User: I have a minibinder designed against an AtuA-like ferredoxin-fold domain-containing protein from Actinomycetes. How does it sit on its target?

Target: MHPGRGVGARSGDKGSDANVGVWARSDHAYAALRGWLTTERFTQLLPETAGLDVERYELPNLRAVNFVVRGLLAGNLVDPQAKGLGERLRARIAESA

Starting design: QKKPLLRFIIMFYRNIGESYNEVEELPVNELDESTEYDTKELIRLVKKAKKVVKKKGSDSEDADDFLYILDRLLKVLEKQ

Modelled complex:
Amino acid sequence: MHPGRGVGARSGDKGSDANVGVWARSDHAYAALRGWLTTERFTQLLPETAGLDVERYELPNLRAVNFVVRGLLAGNLVDPQAKGLGERLRARIAESA
Amino acid sequence: QKKPLLRFIIMFYRNIGESYNEVEELPVNELDESTEYDTKELIRLVKKAKKVVKKKGSDSEDADDFLYILDRLLKVLEKQ
């Protein structure tokens, strides 16, 4: 079940890794988000992450899912792409509705 | 586990600092994932970020997002 167009998403970097957080604003939307946004779907929505080490963490108390993409930003410390990850993910989740 | 919570705080420090030109107020480079922060310190960090959003934010979709998730973070941390 799709989690709805109203999910939030933000991203940032820490060293060479990208951190992407996605959250819902209700328990119902979080249940959908948790089931829908698998690691496989994450890499389908963000193909630049495919083939990298992607760690997925569920944060039910925040109604959130967190992805760490190891090595995505290797050698590039300027962060327009890391901030862009969250914005693109949010848009592509909304488009999938 | 506190590590994913700290990752969210670090991510929001960066996003809020850049959005409102307050990177010096929210120094991301002083936050270290290998450091064990106690709950009281995590609460202080989240409250600092929330204060920046409340002072510098407008009635925008970004400010609403930041405040929503920062309040959720506080709720979680205050129950520990």

Expert: All structures and binding effects described here are computed predictions, not laboratory measurements. The binder lays helices 1 and 3 across the target's strands. From helix 1, Phe8 rests against target Gly21, Leu59, Leu62, Ala64 and Asn66, while Met11, Phe12 and Asn15 gather around target Arg10. From helix 3, Tyr68 and Ile69 meet target Trp23, and Asp62 and Asp65 form salt bridges with target Arg10.

User: What does Ser60Thr do? This binder loop serine has no stable contact with the target.

Expert: Predicted binding is essentially unchanged, so the starting design remains the parent sequence. Threonine makes no lasting contact either, which probably leaves its extra methyl group little to contribute.

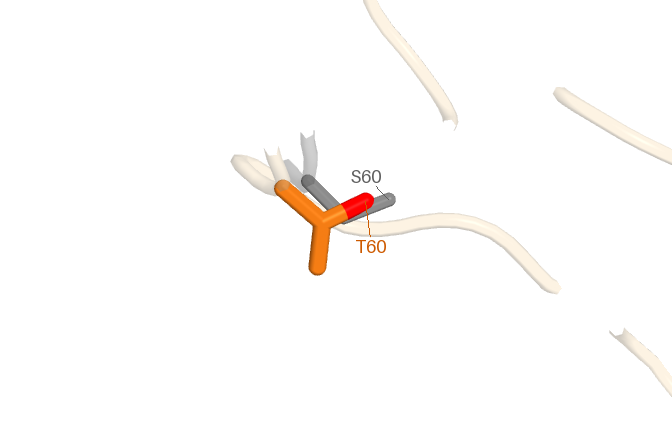
Ser60Thr is shown with the old side chain gray and the new one orange, with no target residue (blue in close-ups) near enough to draw. The close-ups each come from a single predicted structure, whose polar contacts are dashed; some don't hold up in repeat predictions, and the text doesn't count them.

User: And Leu6Ile, in helix 1? The leucine doesn't engage the target.

Expert: This candidate is predicted to bind more tightly and becomes the parent sequence. Ile6 stays off the target, but binder Arg7 now touches target Tyr57 and hydrogen-bonds to target Asn66. The altered branching may subtly reposition the helix.

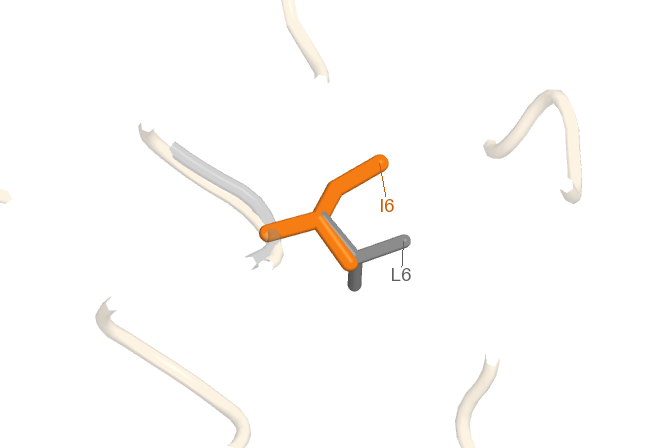
Leu6Ile is shown with no target residue in drawing range.

User: What about Ile10Arg, at another helix 1 position without a regular target partner?

Expert: Binding is predicted to stay about level, and the mutation is not kept. The arginine hydrogen-bonds to the backbone of target Asp13 and leans on target Lys14. Losses elsewhere, including binder Asp65 against target Trp23, may offset this.

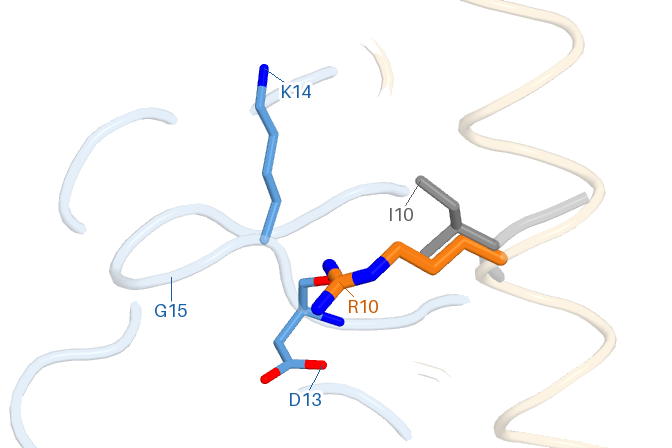
Ile10Arg appears with target Asp13, Lys14 and Gly15.

User: Binder Ile69, in helix 3, touches target Trp23 and Leu62. How does Ile69Leu fare?

Expert: It is predicted to weaken binding and is dropped. Leucine keeps target Trp23 but loses Leu62, and binder Arg7 lets go of target Tyr57 and Asn66. The two side chains are similarly hydrophobic, so shape probably matters here.

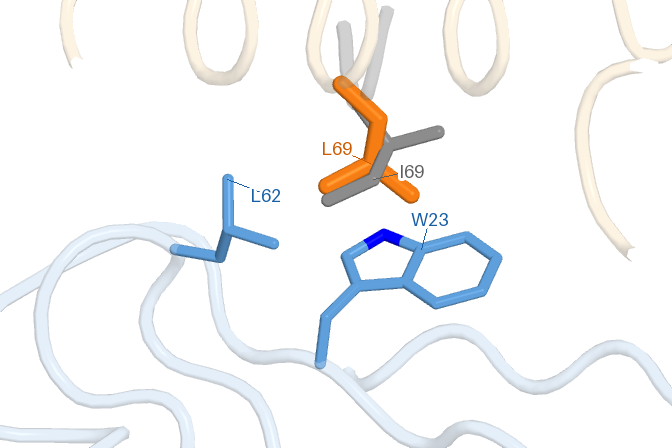
Ile69Leu is drawn beside target Trp23 and Leu62.

User: What about Ile10Met/Phe12Val/Asn15Phe in helix 1? Ile10 has no steady partner, Phe12 touches target Arg10 and Trp23, and Asn15 meets target Arg10 and hydrogen-bonds to the Ser11 backbone.

Expert: The candidate is predicted to bind much more weakly. Met10 and Val12 make no lasting target contact, while Phe15 lies against target Arg10 and Lys83 without the hydrogen bond. Losing both aromatic packing and a polar anchor is a plausible cause, though the mutations can't be separated.

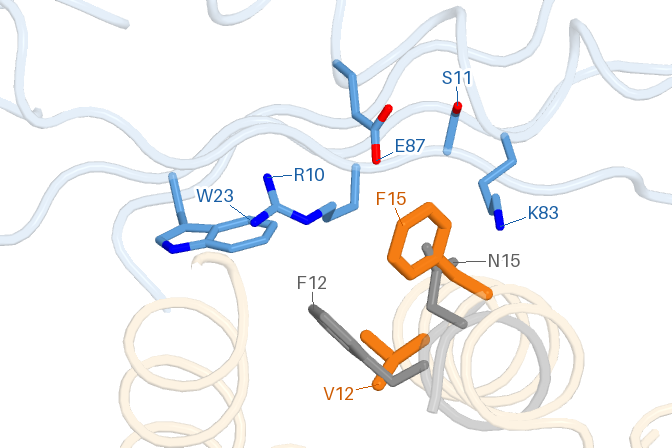
Asn15Phe and Phe12Val appear with target Arg10, Ser11, Trp23 and Lys83.

User: And Ile10Arg/Arg14Gln/Val76Ala? In helix 1, Ile10 is unengaged and Arg14 forms a salt bridge and a backbone hydrogen bond with target Asp13. In helix 3, Val76 touches target Asn61 and Leu62.

Expert: Together they are predicted to strengthen binding, and all three enter the parent sequence. Gln14 hydrogen-bonds to both the backbone and side chain of target Asp13, binder Arg10 reaches target Asp13 and Lys14, and Ala76 retains only target Asn61. Ile10Arg alone makes little difference, so the gain presumably needs one or both of its companions.

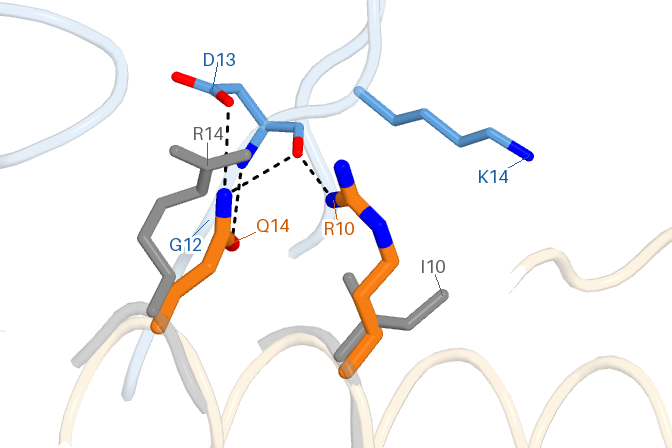
Arg14Gln and Ile10Arg are shown with target Gly12, Asp13 and Lys14.

User: How about Phe66Asp/Ile69Leu/Glu78Lys in helix 3? Phe66 touches target Arg10, Ile69 touches target Trp23, and Glu78 has no stable partner.

Expert: This one is predicted to bind more weakly. Asp66 forms a salt bridge with target Arg10, Leu69 keeps target Trp23 and Lys78 stays free, but binder Pro4 and Leu5 lose hydrophobic contacts. Ile69Leu may contribute, given its earlier effect.

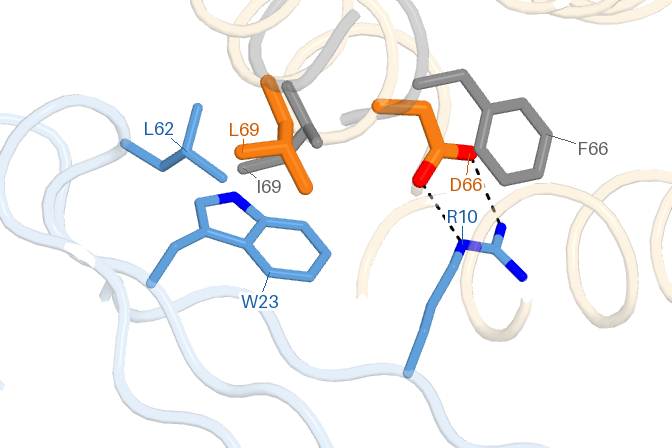
Ile69Leu and Phe66Asp appear with target Arg10, Trp23 and Leu62.

User: What does Ile69Leu do alone in this parent sequence, where the isoleucine rests on target Trp23?

Expert: It is predicted to weaken binding greatly. Leucine still meets the tryptophan, yet binder Leu5 loses target Leu59, and binder Arg7 loses target Tyr57 and a backbone hydrogen bond to target Asn19. A shape change in helix 3 may disturb how helix 1 sits.

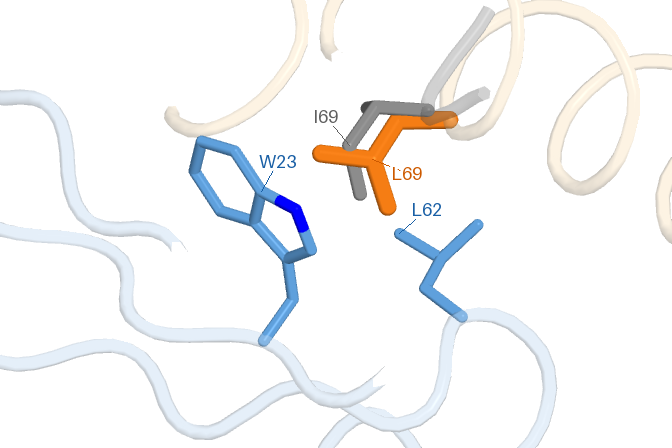
Ile69Leu is shown with target Trp23 and Leu62.

User: And Glu18Leu/Glu33Asp/Ile69Arg? Glu18 in helix 1 grazes target Lys83, loop residue Glu33 brushes target Lys14 and Arg70, and Ile69 meets target Trp23.

Expert: The candidate is predicted to bind far more weakly. It can't be placed reliably on the target, so its contacts are unknown. A charge at hydrophobic position 69 is a reasonable suspect, but isn't isolated.

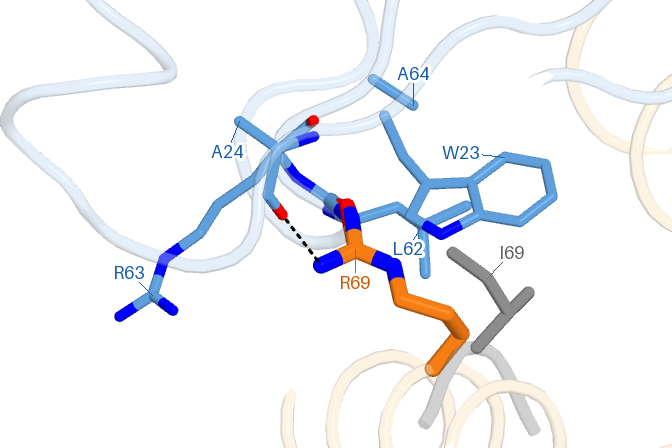
Ile69Arg is drawn with target Trp23, Leu62 and Arg63.

User: What about Glu78Lys by itself? This helix 3 glutamate sits clear of the target.

Expert: Predicted binding hardly moves, and the parent sequence stands. The lysine also finds no target partner, which probably explains why the charge reversal is tolerated.

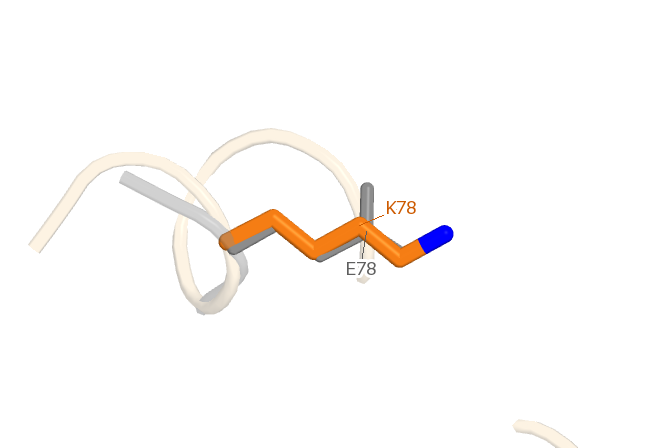
Glu78Lys is shown with no target residue close enough to draw.

User: And Thr35Glu, at a binder loop position with no consistent target contact?

Expert: No real change in binding is predicted, so it isn't kept. Glu35 stays unengaged. Nearby binder Glu33 gains a salt bridge with target Lys14, without evident benefit.

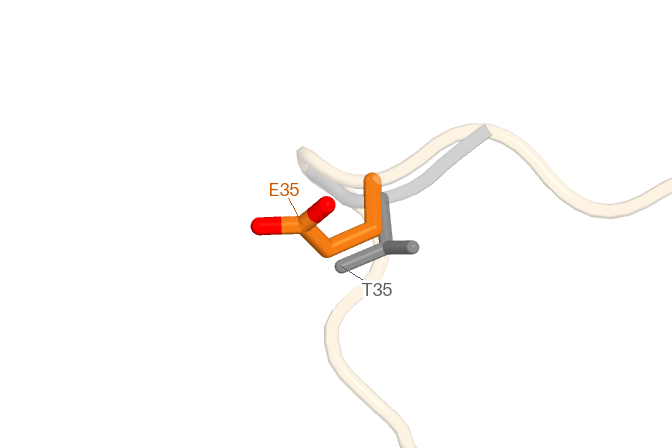
Thr35Glu appears with no target residue in range.

User: How does Lys79Ala fare? This lysine, late in helix 3, has no firm hold on the target.

Expert: It is predicted to strengthen binding and joins the parent sequence. Alanine makes no steady contact either. Binder Phe8 regains target Leu59, Phe12 regains target Arg10 and Glu33 pairs with target Lys14, while binder Pro4 and Leu5 lose contacts. The effect looks indirect, and the contacts don't settle its cause.

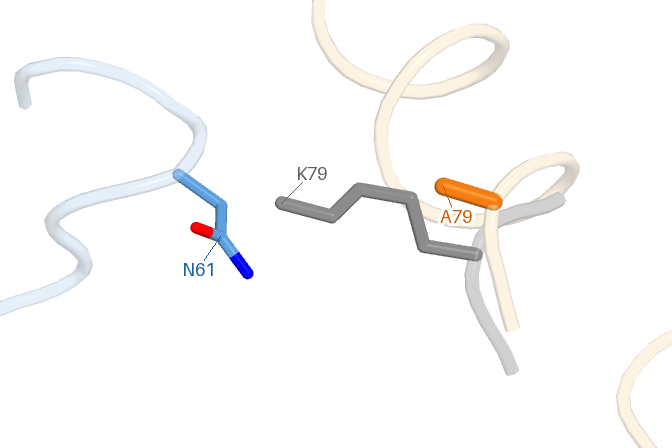
Lys79Ala is drawn with target Asn61.

User: What about Met11Leu/Asp65Asn/Phe66Ser? In helix 1, Met11 spans target Arg10, Ser11, Asn19, Val20 and Gly21. In helix 3, Asp65 pairs with target Arg10 and Arg25 and touches Trp23, while Phe66 leans on target Arg10.

Expert: The combination is predicted to bind more weakly. Leu11 keeps only target Arg10, to which Ser66 hydrogen-bonds. Asn65 trades its salt bridges for hydrogen bonds to target Trp23 and the Gly6 backbone. Removing a negative charge beside arginines may be costly, though any of the three could contribute.

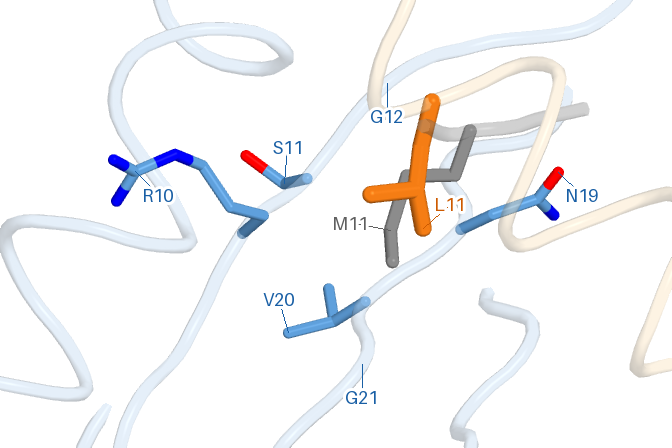
Met11Leu appears with target Arg10, Ser11, Asn19, Val20 and Gly21.

User: Binder Asn15 touches target Arg10 and hydrogen-bonds to the backbone of target Ser11. What does Asn15Asp do?

Expert: It is predicted to weaken binding. Aspartate gains a salt bridge with target Arg10 but loses the backbone bond, probably because it lacks the amide's hydrogen-bond donor.

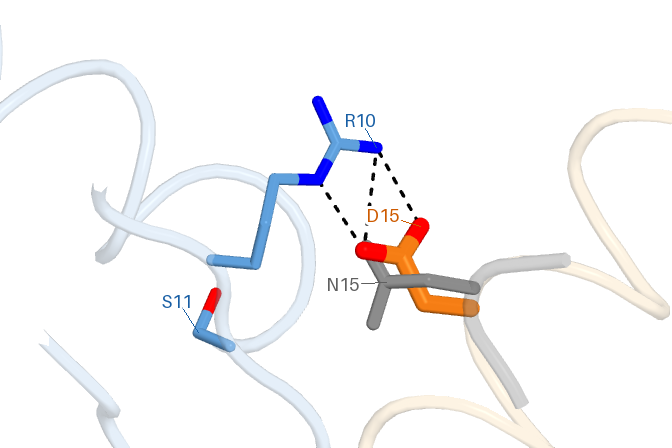
Asn15Asp is shown with target Arg10 and Ser11.

User: And Asn15Gln, starting from those same contacts?

Expert: This candidate is also predicted to bind more weakly, although glutamine preserves both interactions. The contacts don't explain that. Perhaps the site needs both an amide and asparagine's shorter, less flexible reach.

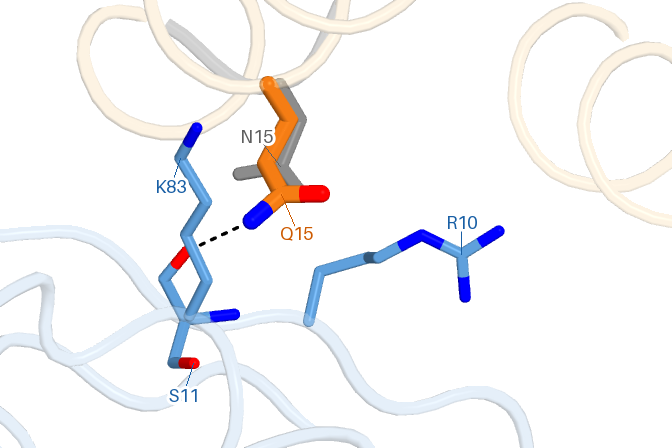
Asn15Gln is drawn with target Arg10, Ser11 and Lys83.

User: With Ala79 in the binder, Ile69 still touches target Trp23. What does Ile69Leu do here?

Expert: Again it is predicted to weaken binding. Leucine retains the tryptophan, while binder Met11 loses target Val20. The same direction in three parent sequences suggests that isoleucine's branching near the backbone fits better.

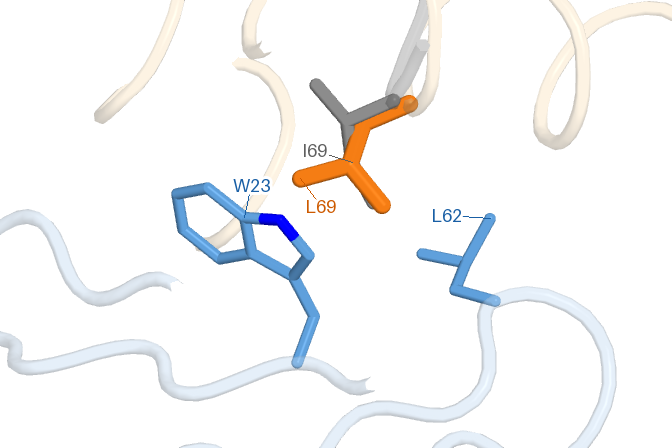
Ile69Leu appears beside target Trp23 and Leu62.

User: What about Met11Leu alone? The methionine covers target Arg10, Ser11 and Asn19 through Gly21.

Expert: Predicted binding is about the same, and methionine stays. Leucine holds target Arg10, Ser11 and Asn19, which apparently suffices. The loss predicted for Met11Leu/Asp65Asn/Phe66Ser therefore probably involves the helix 3 mutations.

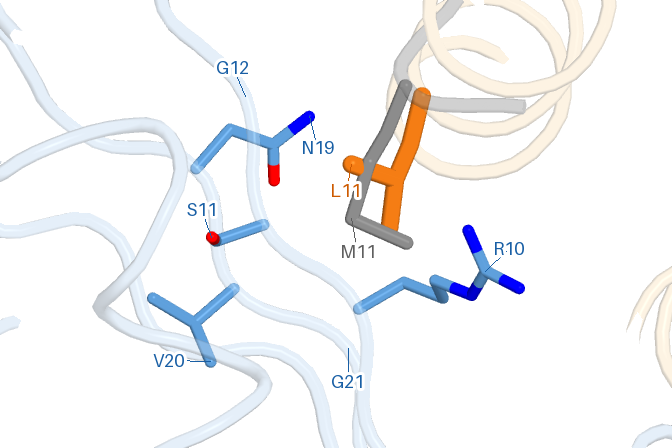
Met11Leu is shown with target Arg10, Ser11, Asn19, Val20 and Gly21.

User: And Phe8Leu, in helix 1? The ring contacts target Gly21, Leu59, Leu62, Ala64 and Asn66.

Expert: The candidate is predicted to bind more weakly. Leucine reaches only target Leu59 and Asn66. The target's small glycine and alanine likely leave a hollow that the ring fills better.

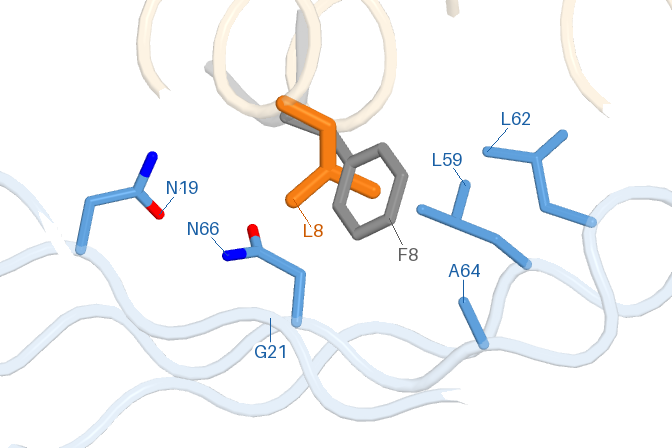
Phe8Leu is drawn with target Gly21, Leu59, Leu62, Ala64 and Asn66.

User: How about Met11Asp/Phe12Trp/Phe66Thr? All three original residues touch target Arg10. Met11 also covers target Ser11 and Asn19 through Gly21, and Phe12 meets target Trp23.

Expert: These are predicted to weaken binding sharply. Asp11 only skims target Ser11, Gly12 and Asn19, Trp12 keeps the phenylalanine's partners, and Thr66 hydrogen-bonds to target Arg10. Binder Phe8 also loses target Gly21 and Asn66. A short, charged side chain probably substitutes poorly for methionine, but its share isn't isolated.

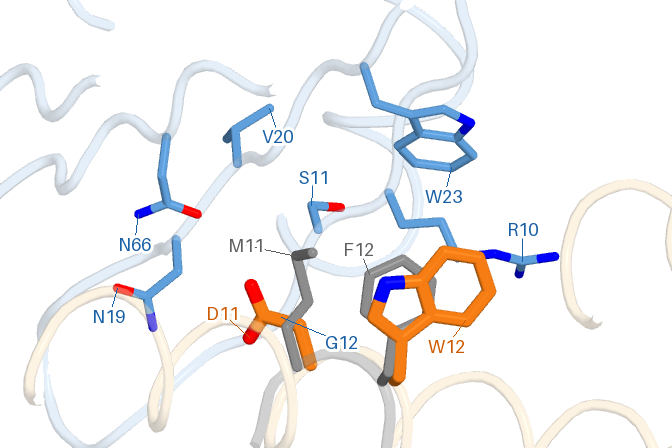
Met11Asp and Phe12Trp appear with target Arg10, Ser11, Asn19 and Trp23.

User: Which design comes out best overall?

Expert: The one carrying Leu6Ile/Ile10Arg/Arg14Gln/Val76Ala/Lys79Ala. It is predicted to bind much more tightly than the start, with a confidently modelled interface.

Final design: QKKPLIRFIRMFYQNIGESYNEVEELPVNELDESTEYDTKELIRLVKKAKKVVKKKGSDSEDADDFLYILDRLLKALEAQ

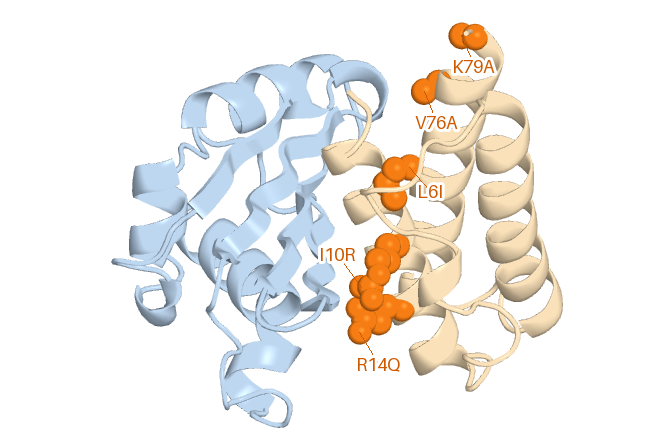
The final complex has the target in pale blue and the binder in pale orange, with side chains that differ from the start as orange spheres.

User: What does this target want from a binder?

Expert: The predictions favor a closely fitted hydrophobic center: an aromatic ring at binder position 8 over target Gly21 and Ala64, methionine or leucine at 11, and isoleucine at 69 against target Trp23. Beside it, they favor asparagine at 15, bonding to the backbone of target Ser11.

Combined mutations give less direct support for binder Phe12, Asp65 and Phe66 around target Arg10, and for binder Arg10 with Gln14 at target Asp13. Binder Ile6 and Ala79 are favored without steadily touching the target, whereas the changes at 35, 60 and 78 matter little.

The predictions argue against leucine at binder position 8 or 69, against lengthening or charging Asn15 and, more tentatively, against charges at 11 or 69. They also discourage trading a well-fitted contact for a new salt bridge to target Arg10.